A glutamate sits on a surface loop of our target, offering a binding partner both a negative charge and a place to hydrogen-bond. The target is a mannose-6-phosphate isomerase type II C-terminal domain-containing protein, and our binder is a nanobody of 120 residues.

Here is the target sequence: MNYSETRPWGLFTNLYDQSHTKVKSLEVKPHQKLSLQSHEKRSEHWMVVKGTATIHLDGKKFDLHPGEHVFIPVTSKHRLENATDEMIEVIEVQTGSYFGEDDIIRYEDDYNRR

And here is the starting nanobody: EVQLVESGGGLVQAGGSLRLSCAASGFTLDRRINYWYRQAPGKEREWVAAITSDGSTYYADSVKGRFTISRDNSKNTVYLQMNSLKPEDTAVYYCNVVEIISGNYAKEYWGQGTQVTVSS

Predicted starting complex, target first:
């Protein structure tokens, strides 16, 4: 049974949820982005399955096309962005010791605020 | 007032070692998340290493096995031990400290950077 939640940027769906892994789909509307985040207790693997995604990872910015993927290490600051006019979809596989909401560390929109 | 001061950078021959320090004042580093980043001329900043609030360490693949991050809470300082240095390691190295505040938001502090130059 899949659980979905709507967000201002789009929709996520829980696909698989066990003690050792959690898998989600992320659908991101044109010109929307998720918050910049990091985690202390999990890593993530993102595979793009639709559209061209813009990835922010540890201060780098690059695009991924369908079939391409990126590993997000524990502690890495990361963000998923859709800079295109079409929907994108990413499959996110979480691994680690803990997948709770309180391990989501959120950064303000001003990434290098001074 | 929070201040982060990096030191220990310099010029070194390939294969050499350097130890960078990031000393904090105005707050304690205990139970904070500490990062090292680097930026070479004309390139994007890249993550190098991290030490979590509970002391676990993580490294970028390009430096794994050569660099070691550590934290000494008694000296309120985080270190980056860099061994087997390569010309590709030439960059300005930045210390970043993350404080987790109410609602699980990050408050970030950055140092001014210290230059590391590795000659062949």

Every structure and outcome here is computed, and none has been confirmed by experiment. Numbering runs sequentially along each chain, without an antibody scheme.

That glutamate is E40, and the binder meets it with I33 in CDR1 and S53 in CDR2. Binder residues Y35, A50 and Y58 gather around target T75, while CDR3 lies along target I105, R106 and Y107. We compare each variant with the baseline, the best design so far.

## Variant 1

We begin with I33L+T52N+S53I+A106Y. In the binder, I33 rests against target E40, T52 grazes E40 and T75, and S53 hydrogen-bonds to E40. A106 pairs backbones with target R106 and touches Y107.

The variant is predicted to bind far less strongly than the baseline. No reliable pose emerges. Tyrosine may be too bulky at 106, but we cannot separate the changes.

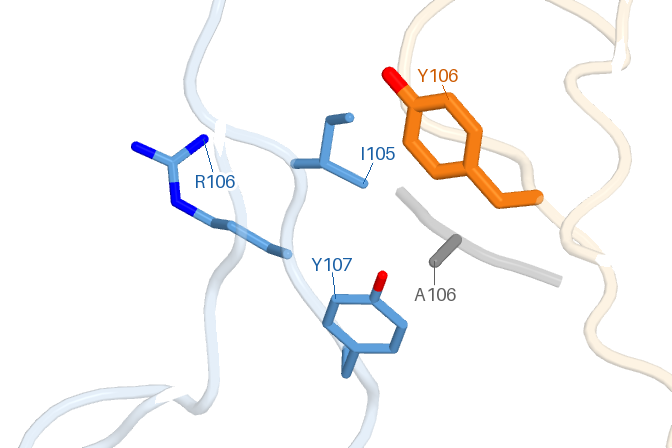
A106Y is laid onto the earlier pose, with the old side chain gray, the new one orange, and target I105, R106 and Y107 blue. Dashes in these pictures mark polar contacts in a single prediction; only those that persist from model to model count as bonds in the text.

## Variant 2

Next comes T52N+S53K+Y105K. Binder T52 skims target E40 and T75, S53 hydrogen-bonds to E40, and Y105 leans on target R106.

This combination hinders predicted binding. N52 bonds to the backbone of E40 and K53 forms a salt bridge with it, but the backbone bond from position 53 disappears. K105 only brushes target R106 and N112, and binder A50 loses T75, although I33 and N52 now pack there. The losses may outweigh the gains.

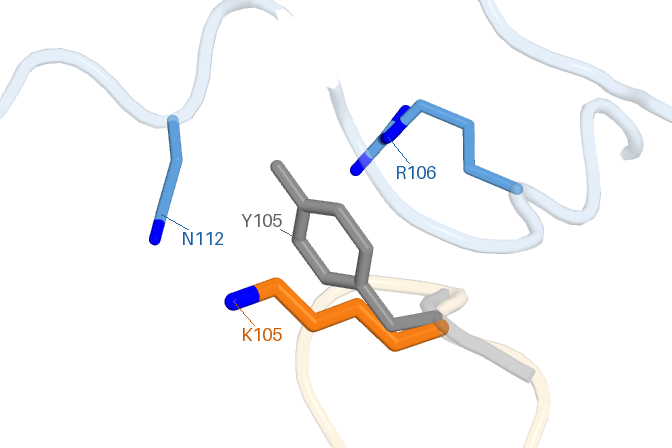
Y105K is shown beside target R106 and N112.

## Variant 3

Consider S53H+I100L+N104Y. Binder S53 bonds to target E40, I100 touches target I105, and N104 hydrogen-bonds to the target backbone at D102 and R106.

Modelled binding is far worse than the baseline's. With no trustworthy pose, we can only suspect that the new rings fit poorly where small polar residues sat.

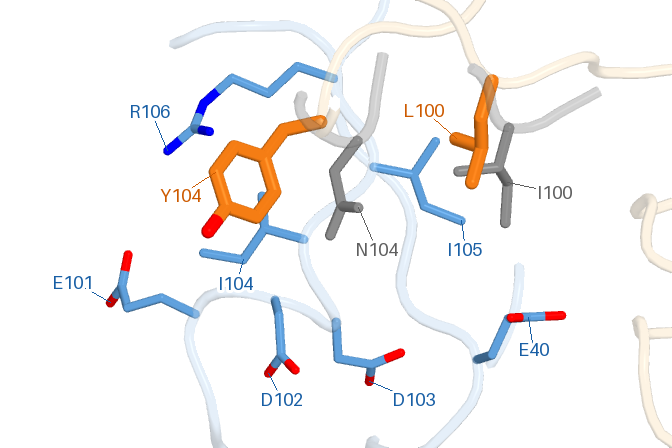
N104Y and I100L appear with target E40 and the stretch from E101 to R106.

## Variant 4

Now take I33L alone, replacing the isoleucine that lies against target E40.

Predicted affinity is improved, and this becomes the baseline. L33 packs against target T75. Leucine is the same size as isoleucine but branches farther from the backbone, so the gain probably comes from shape.

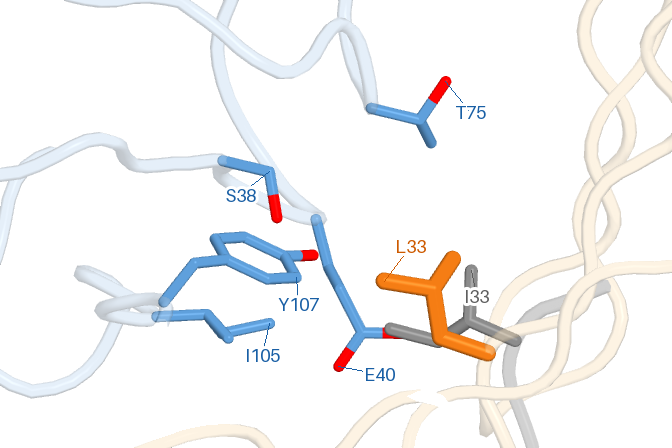
I33L is shown among target S38, E40, T75, I105 and Y107.

## Variant 5

Carrying L33, we add S53R+Y105D+A106Y. Binder S53 bonds to target E40, Y105 lies against target R106, and A106 pairs with that arginine's backbone while touching Y107.

The variant is expected to bind much more weakly than the baseline. It finds no dependable pose. It shares A106Y with variant 1, which suggests crowding beside the paired backbones.

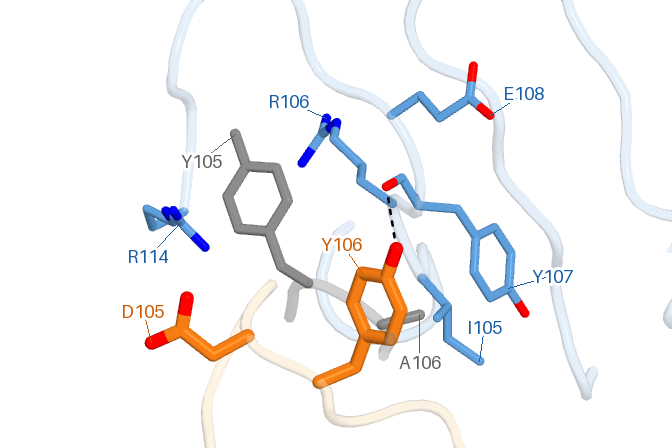
A106Y and Y105D appear with target I105 through E108, and R114.

## Variant 6

Here we have N34A+I101L+A106G. Binder N34 and I101 make no lasting target contact, while A106 has its backbone bond to target R106 and packs against Y107.

Together these changes help predicted binding, and all are carried forward. G106 keeps the backbone bond but gives up the packing, and A34 and L101 stay out of steady contact. The contacts do not explain the gain, and no single change can claim it.

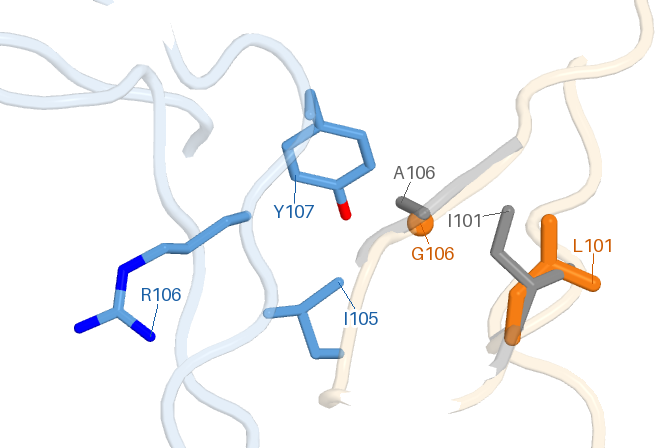
A106G and I101L are drawn with target I105, R106 and Y107.

## Variant 7

S102P changes a CDR3 serine that has no persistent contact with the target.

Computed binding is about on par with the baseline, which we keep. Proline makes no steady contact either, and the loop seems to tolerate its stiffness.

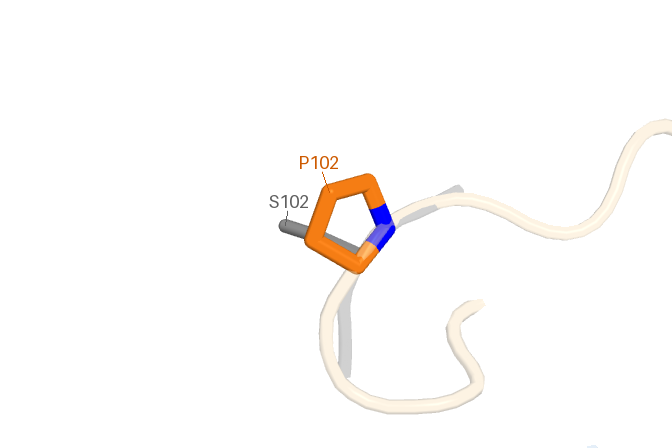
S102P is shown with no target residue near enough to draw.

## Variant 8

Now consider L29S+L33E+S102P+Y105W. Binder L29 and S102 lack steady contacts, and L33 touches target T75. Y105 packs against target R106, D109 and R114 and bonds to the backbone of R113.

Predicted affinity is severely compromised. E33 lies against target E40, placing negative charges together, and W105 retains only R106. Repulsion is a plausible cause, though the contacts lost at 105 may contribute.

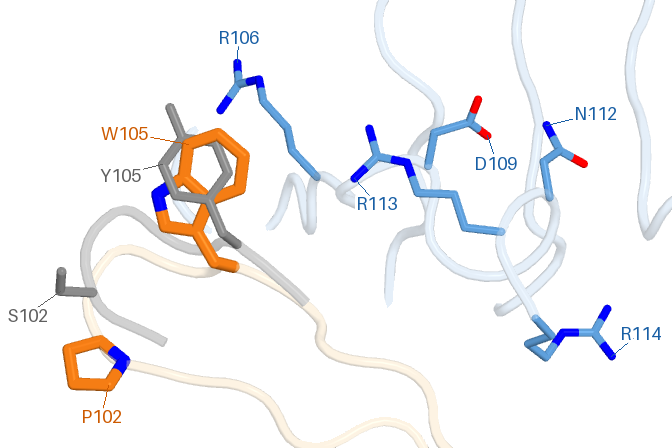
Y105W and S102P appear with target R106, D109 and N112 through R114.

## Variant 9

Next is L29S+D30S+A50S+S53T. Binder L29 and D30 have no regular target partner, A50 touches target T75, and S53 hydrogen-bonds to E40.

The variant is predicted to bind more strongly than the baseline, and replaces it. S50 adds a hydrogen bond to T75, while T53 keeps the bonds to E40 and adds packing. Binder L33, W47 and E108 also gain packing against target E40, P73 and K77, respectively. Small hydroxyl side chains appear to suit these polar loops, although neither CDR2 change is tested alone.

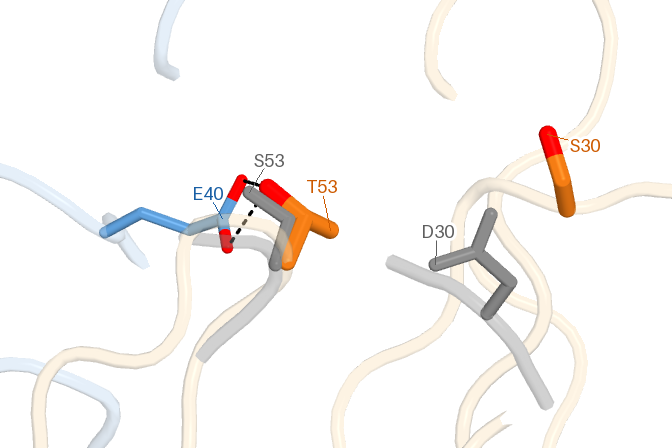
S53T and D30S are shown with target E40.

## Variant 10

We turn to Y35H+S50G+I100L+Y105F. Binder Y35 bonds to the backbone of target T75 and packs against T75 and K77. S50 also bonds to T75, I100 touches target I105, and Y105 now only skims target R106 and Y107.

This set greatly hinders modelled binding. H35 keeps only its T75 packing, G50 scarcely reaches T75, and binder N96 loses its hydrogen bond to K77. L100 still meets I105, and F105 packs against Y107. The thinned network around T75 and K77 is the likeliest explanation.

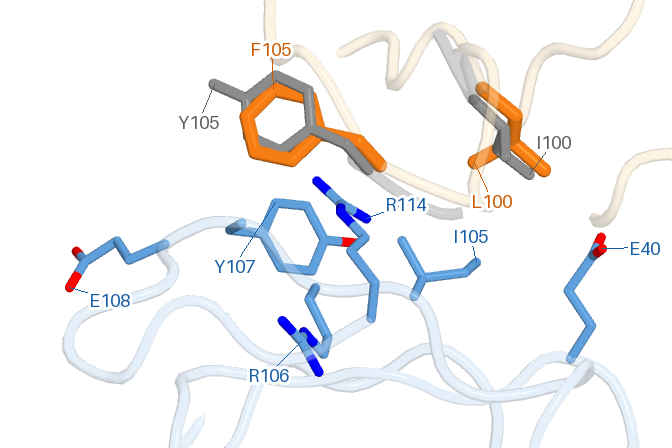
Y105F and I100L appear with target E40, I105 through E108, and R114.

## Variant 11

Take T53W+N104L+G106Y. Binder T53 holds target E40, N104 bonds to the target backbone at D102, I104 and R106, and G106 also pairs with R106.

Expected binding is far worse than the baseline's. No convincing pose forms, as with every variant carrying Y106. Crowding there is plausible, but tryptophan also adds bulk, and leucine cannot make asparagine's side-chain bonds.

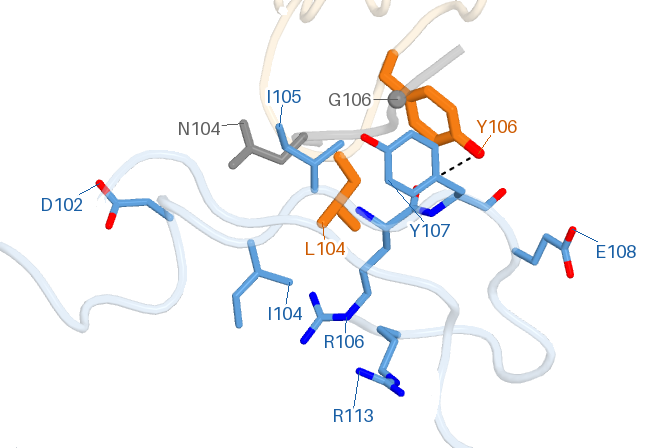
G106Y and N104L are drawn with target D102, I104 through E108, and R113.

## Variant 12

L33F+S50F+T52D changes residues facing the target's loops. Binder L33 touches target E40 and I105, S50 bonds to T75, and T52 rests on E40.

Computed affinity drops sharply. The pose is too uncertain to read. The phenylalanines may overfill the interface, and aspartate may repel E40.

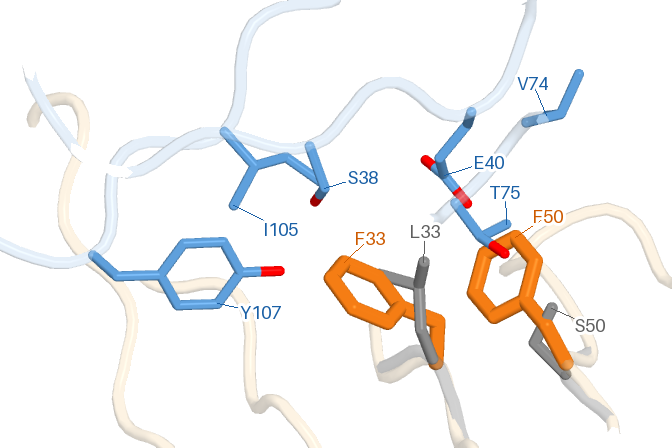
L33F and S50F are laid onto the earlier pose, near target S38, E40, V74, T75, I105 and Y107.

## Variant 13

N104G removes a binder side chain that bonds to the backbone of target D102 and I104. The residue also pairs backbones with target R106.

The variant is predicted to bind about as strongly as the baseline, so N104 stays. Glycine retains only the R106 pairing, which suggests that the side-chain bonds add little overall.

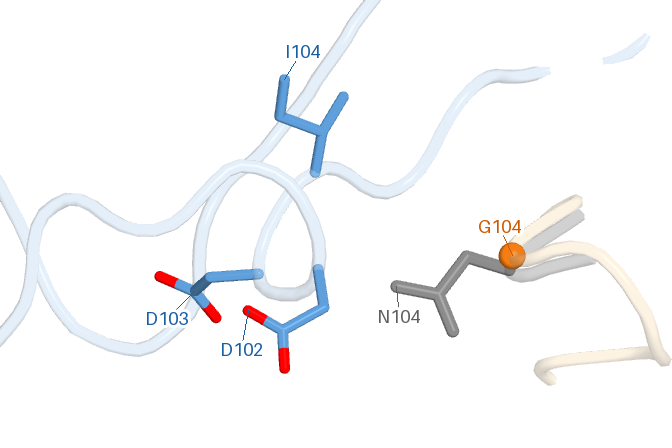
N104G is shown beside target D102, D103 and I104.

## Variant 14

T53R replaces the threonine that packs against and hydrogen-bonds to target E40.

The change is roughly neutral for predicted binding, and T53 stays. Arginine keeps the backbone bond and packing, and trades the hydroxyl's bond for a salt bridge. The cost of ordering and desolvating a long, charged side chain may cancel the attraction.

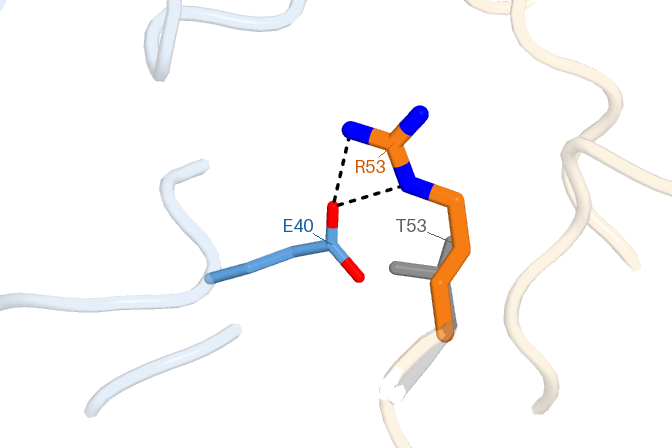
T53R is shown with target E40.

## Variant 15

Now Y105K comes alone, at a tyrosine that lightly brushes target R106 and Y107.

Modelled binding is about level with the baseline, which stands. Lysine merely grazes target I105 and R106, so this side chain probably contributes little. That hints that the CDR2 changes drove the loss in variant 2, though its baseline was different.

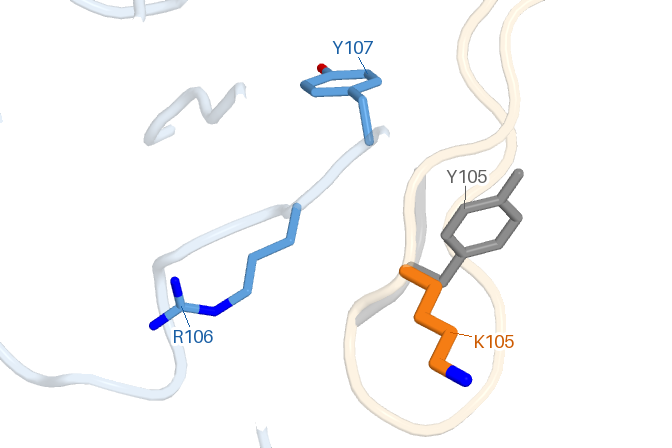
Y105K appears beside target R106 and Y107.

## Variant 16

Consider S29F+L33R+N104G+G106A. Binder S29 has no steady contact, and L33 touches target E40 and I105. N104 and G106 pair with the backbone of target R106, and N104 also bonds to target D102 and I104.

Predicted affinity is heavily compromised. The binder adopts a different pose, with R33 forming a salt bridge to target D63 close to the positive K61. G104 pairs with target F71, and A106 touches target F62. Perhaps arginine cannot fit where leucine sat, though the other changes may share responsibility.

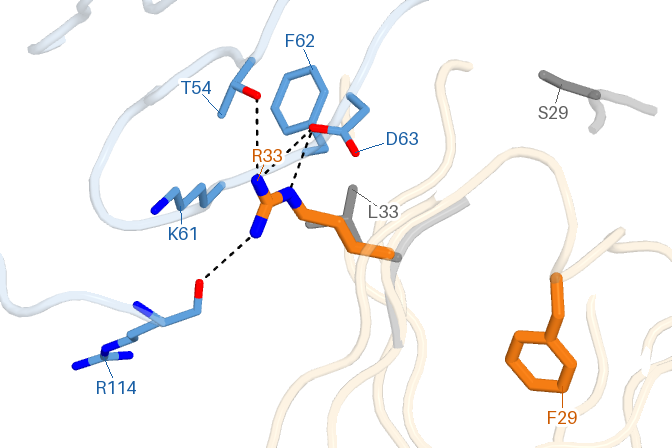
L33R and S29F are shown with the old binder laid onto the new pose, near target T54, K61, F62, D63 and R114.

## Variant 17

Next is T52R+T53A+V98I. Binder T52 and T53 both pack against target E40, T53 hydrogen-bonds to it, and V98 touches target Y107.

The variant is expected to bind far less strongly than the baseline. There is no reliable pose to inspect. The missing hydroxyl at 53, or extra bulk at 52 or 98, could be responsible.

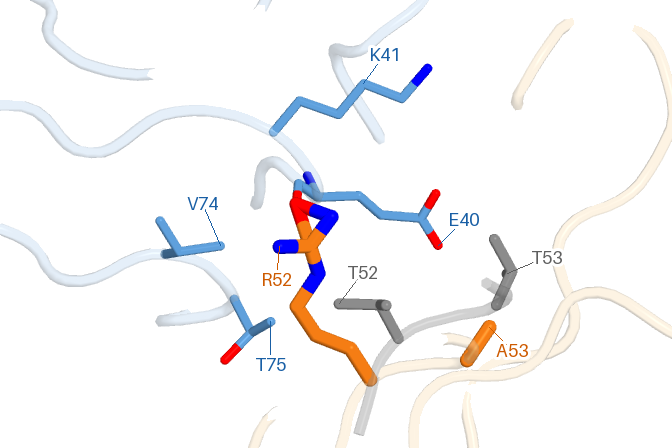
T52R and T53A appear with target E40, K41, V74 and T75.

## Variant 18

Y105V replaces the tyrosine in glancing contact with target R106 and Y107.

The change is essentially neutral for computed binding, and Y105 stays. Valine packs against the target's E108, apparently with little net benefit, which again suggests a tolerant position.

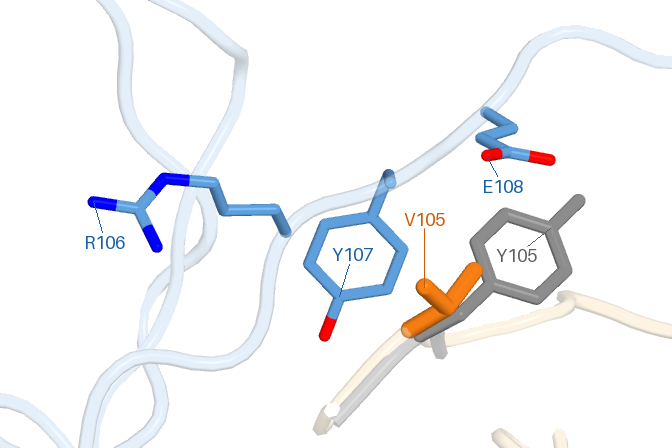
Y105V is drawn with target R106, Y107 and E108.

## What this target wants

The best design overall is variant 9, which carries L29S+D30S+I33L+N34A+A50S+S53T+I101L+A106G relative to the start. It is predicted to bind far better than the starting nanobody, with a confidently modelled interface.

Here is its sequence: EVQLVESGGGLVQAGGSLRLSCAASGFTSSRRLAYWYRQAPGKEREWVASITTDGSTYYADSVKGRFTISRDNSKNTVYLQMNSLKPEDTAVYYCNVVEILSGNYGKEYWGQGTQVTVSS

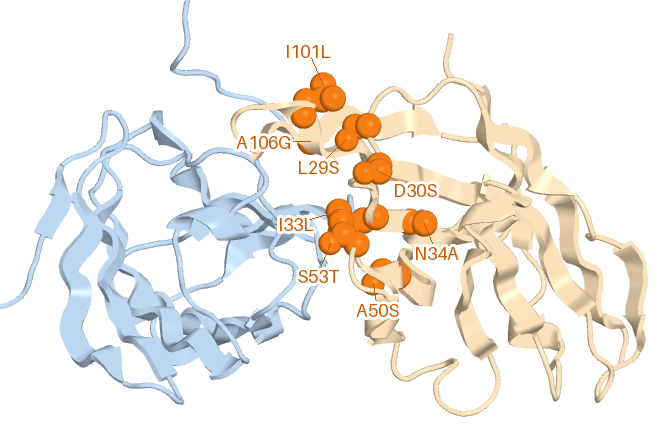
The whole final complex shows the target in pale blue and the binder in pale orange, with side chains that differ from the start as orange spheres.

Around target E40, the predictions favor compact, uncharged binder residues: leucine at 33 and threonine at 52 and 53. Arginine at 53 is tolerated without gain. Next door, binder D54 forms a salt bridge with target K41.

Around target T75 and K77, they favor a polar network supported by aromatic packing. Binder Y35 and S50 hydrogen-bond to T75, while Y37, N96 and the acidic E108 engage K77. Binder W47 covers target D58 and P73, and Y58 covers V74 and T75. Several of these are never varied, so their roles rest on the modelled contacts alone.

Along target I105 to Y107, they favor backbone pairing through binder positions 104 and 106, with a tiny residue at 106 and the aliphatic V98 and I100 alongside. The side chains at 102, 104 and 105 look less demanding, given the single changes tried.

The predictions argue against charge at 33, tyrosine at 106, large rings at 33, 50 or 53, and stripping hydrogen bonds from target T75 and K77. Each warning comes from combined changes and remains an inference. Overall, they favor small adjustments of shape that preserve the backbone pairing and the polar network.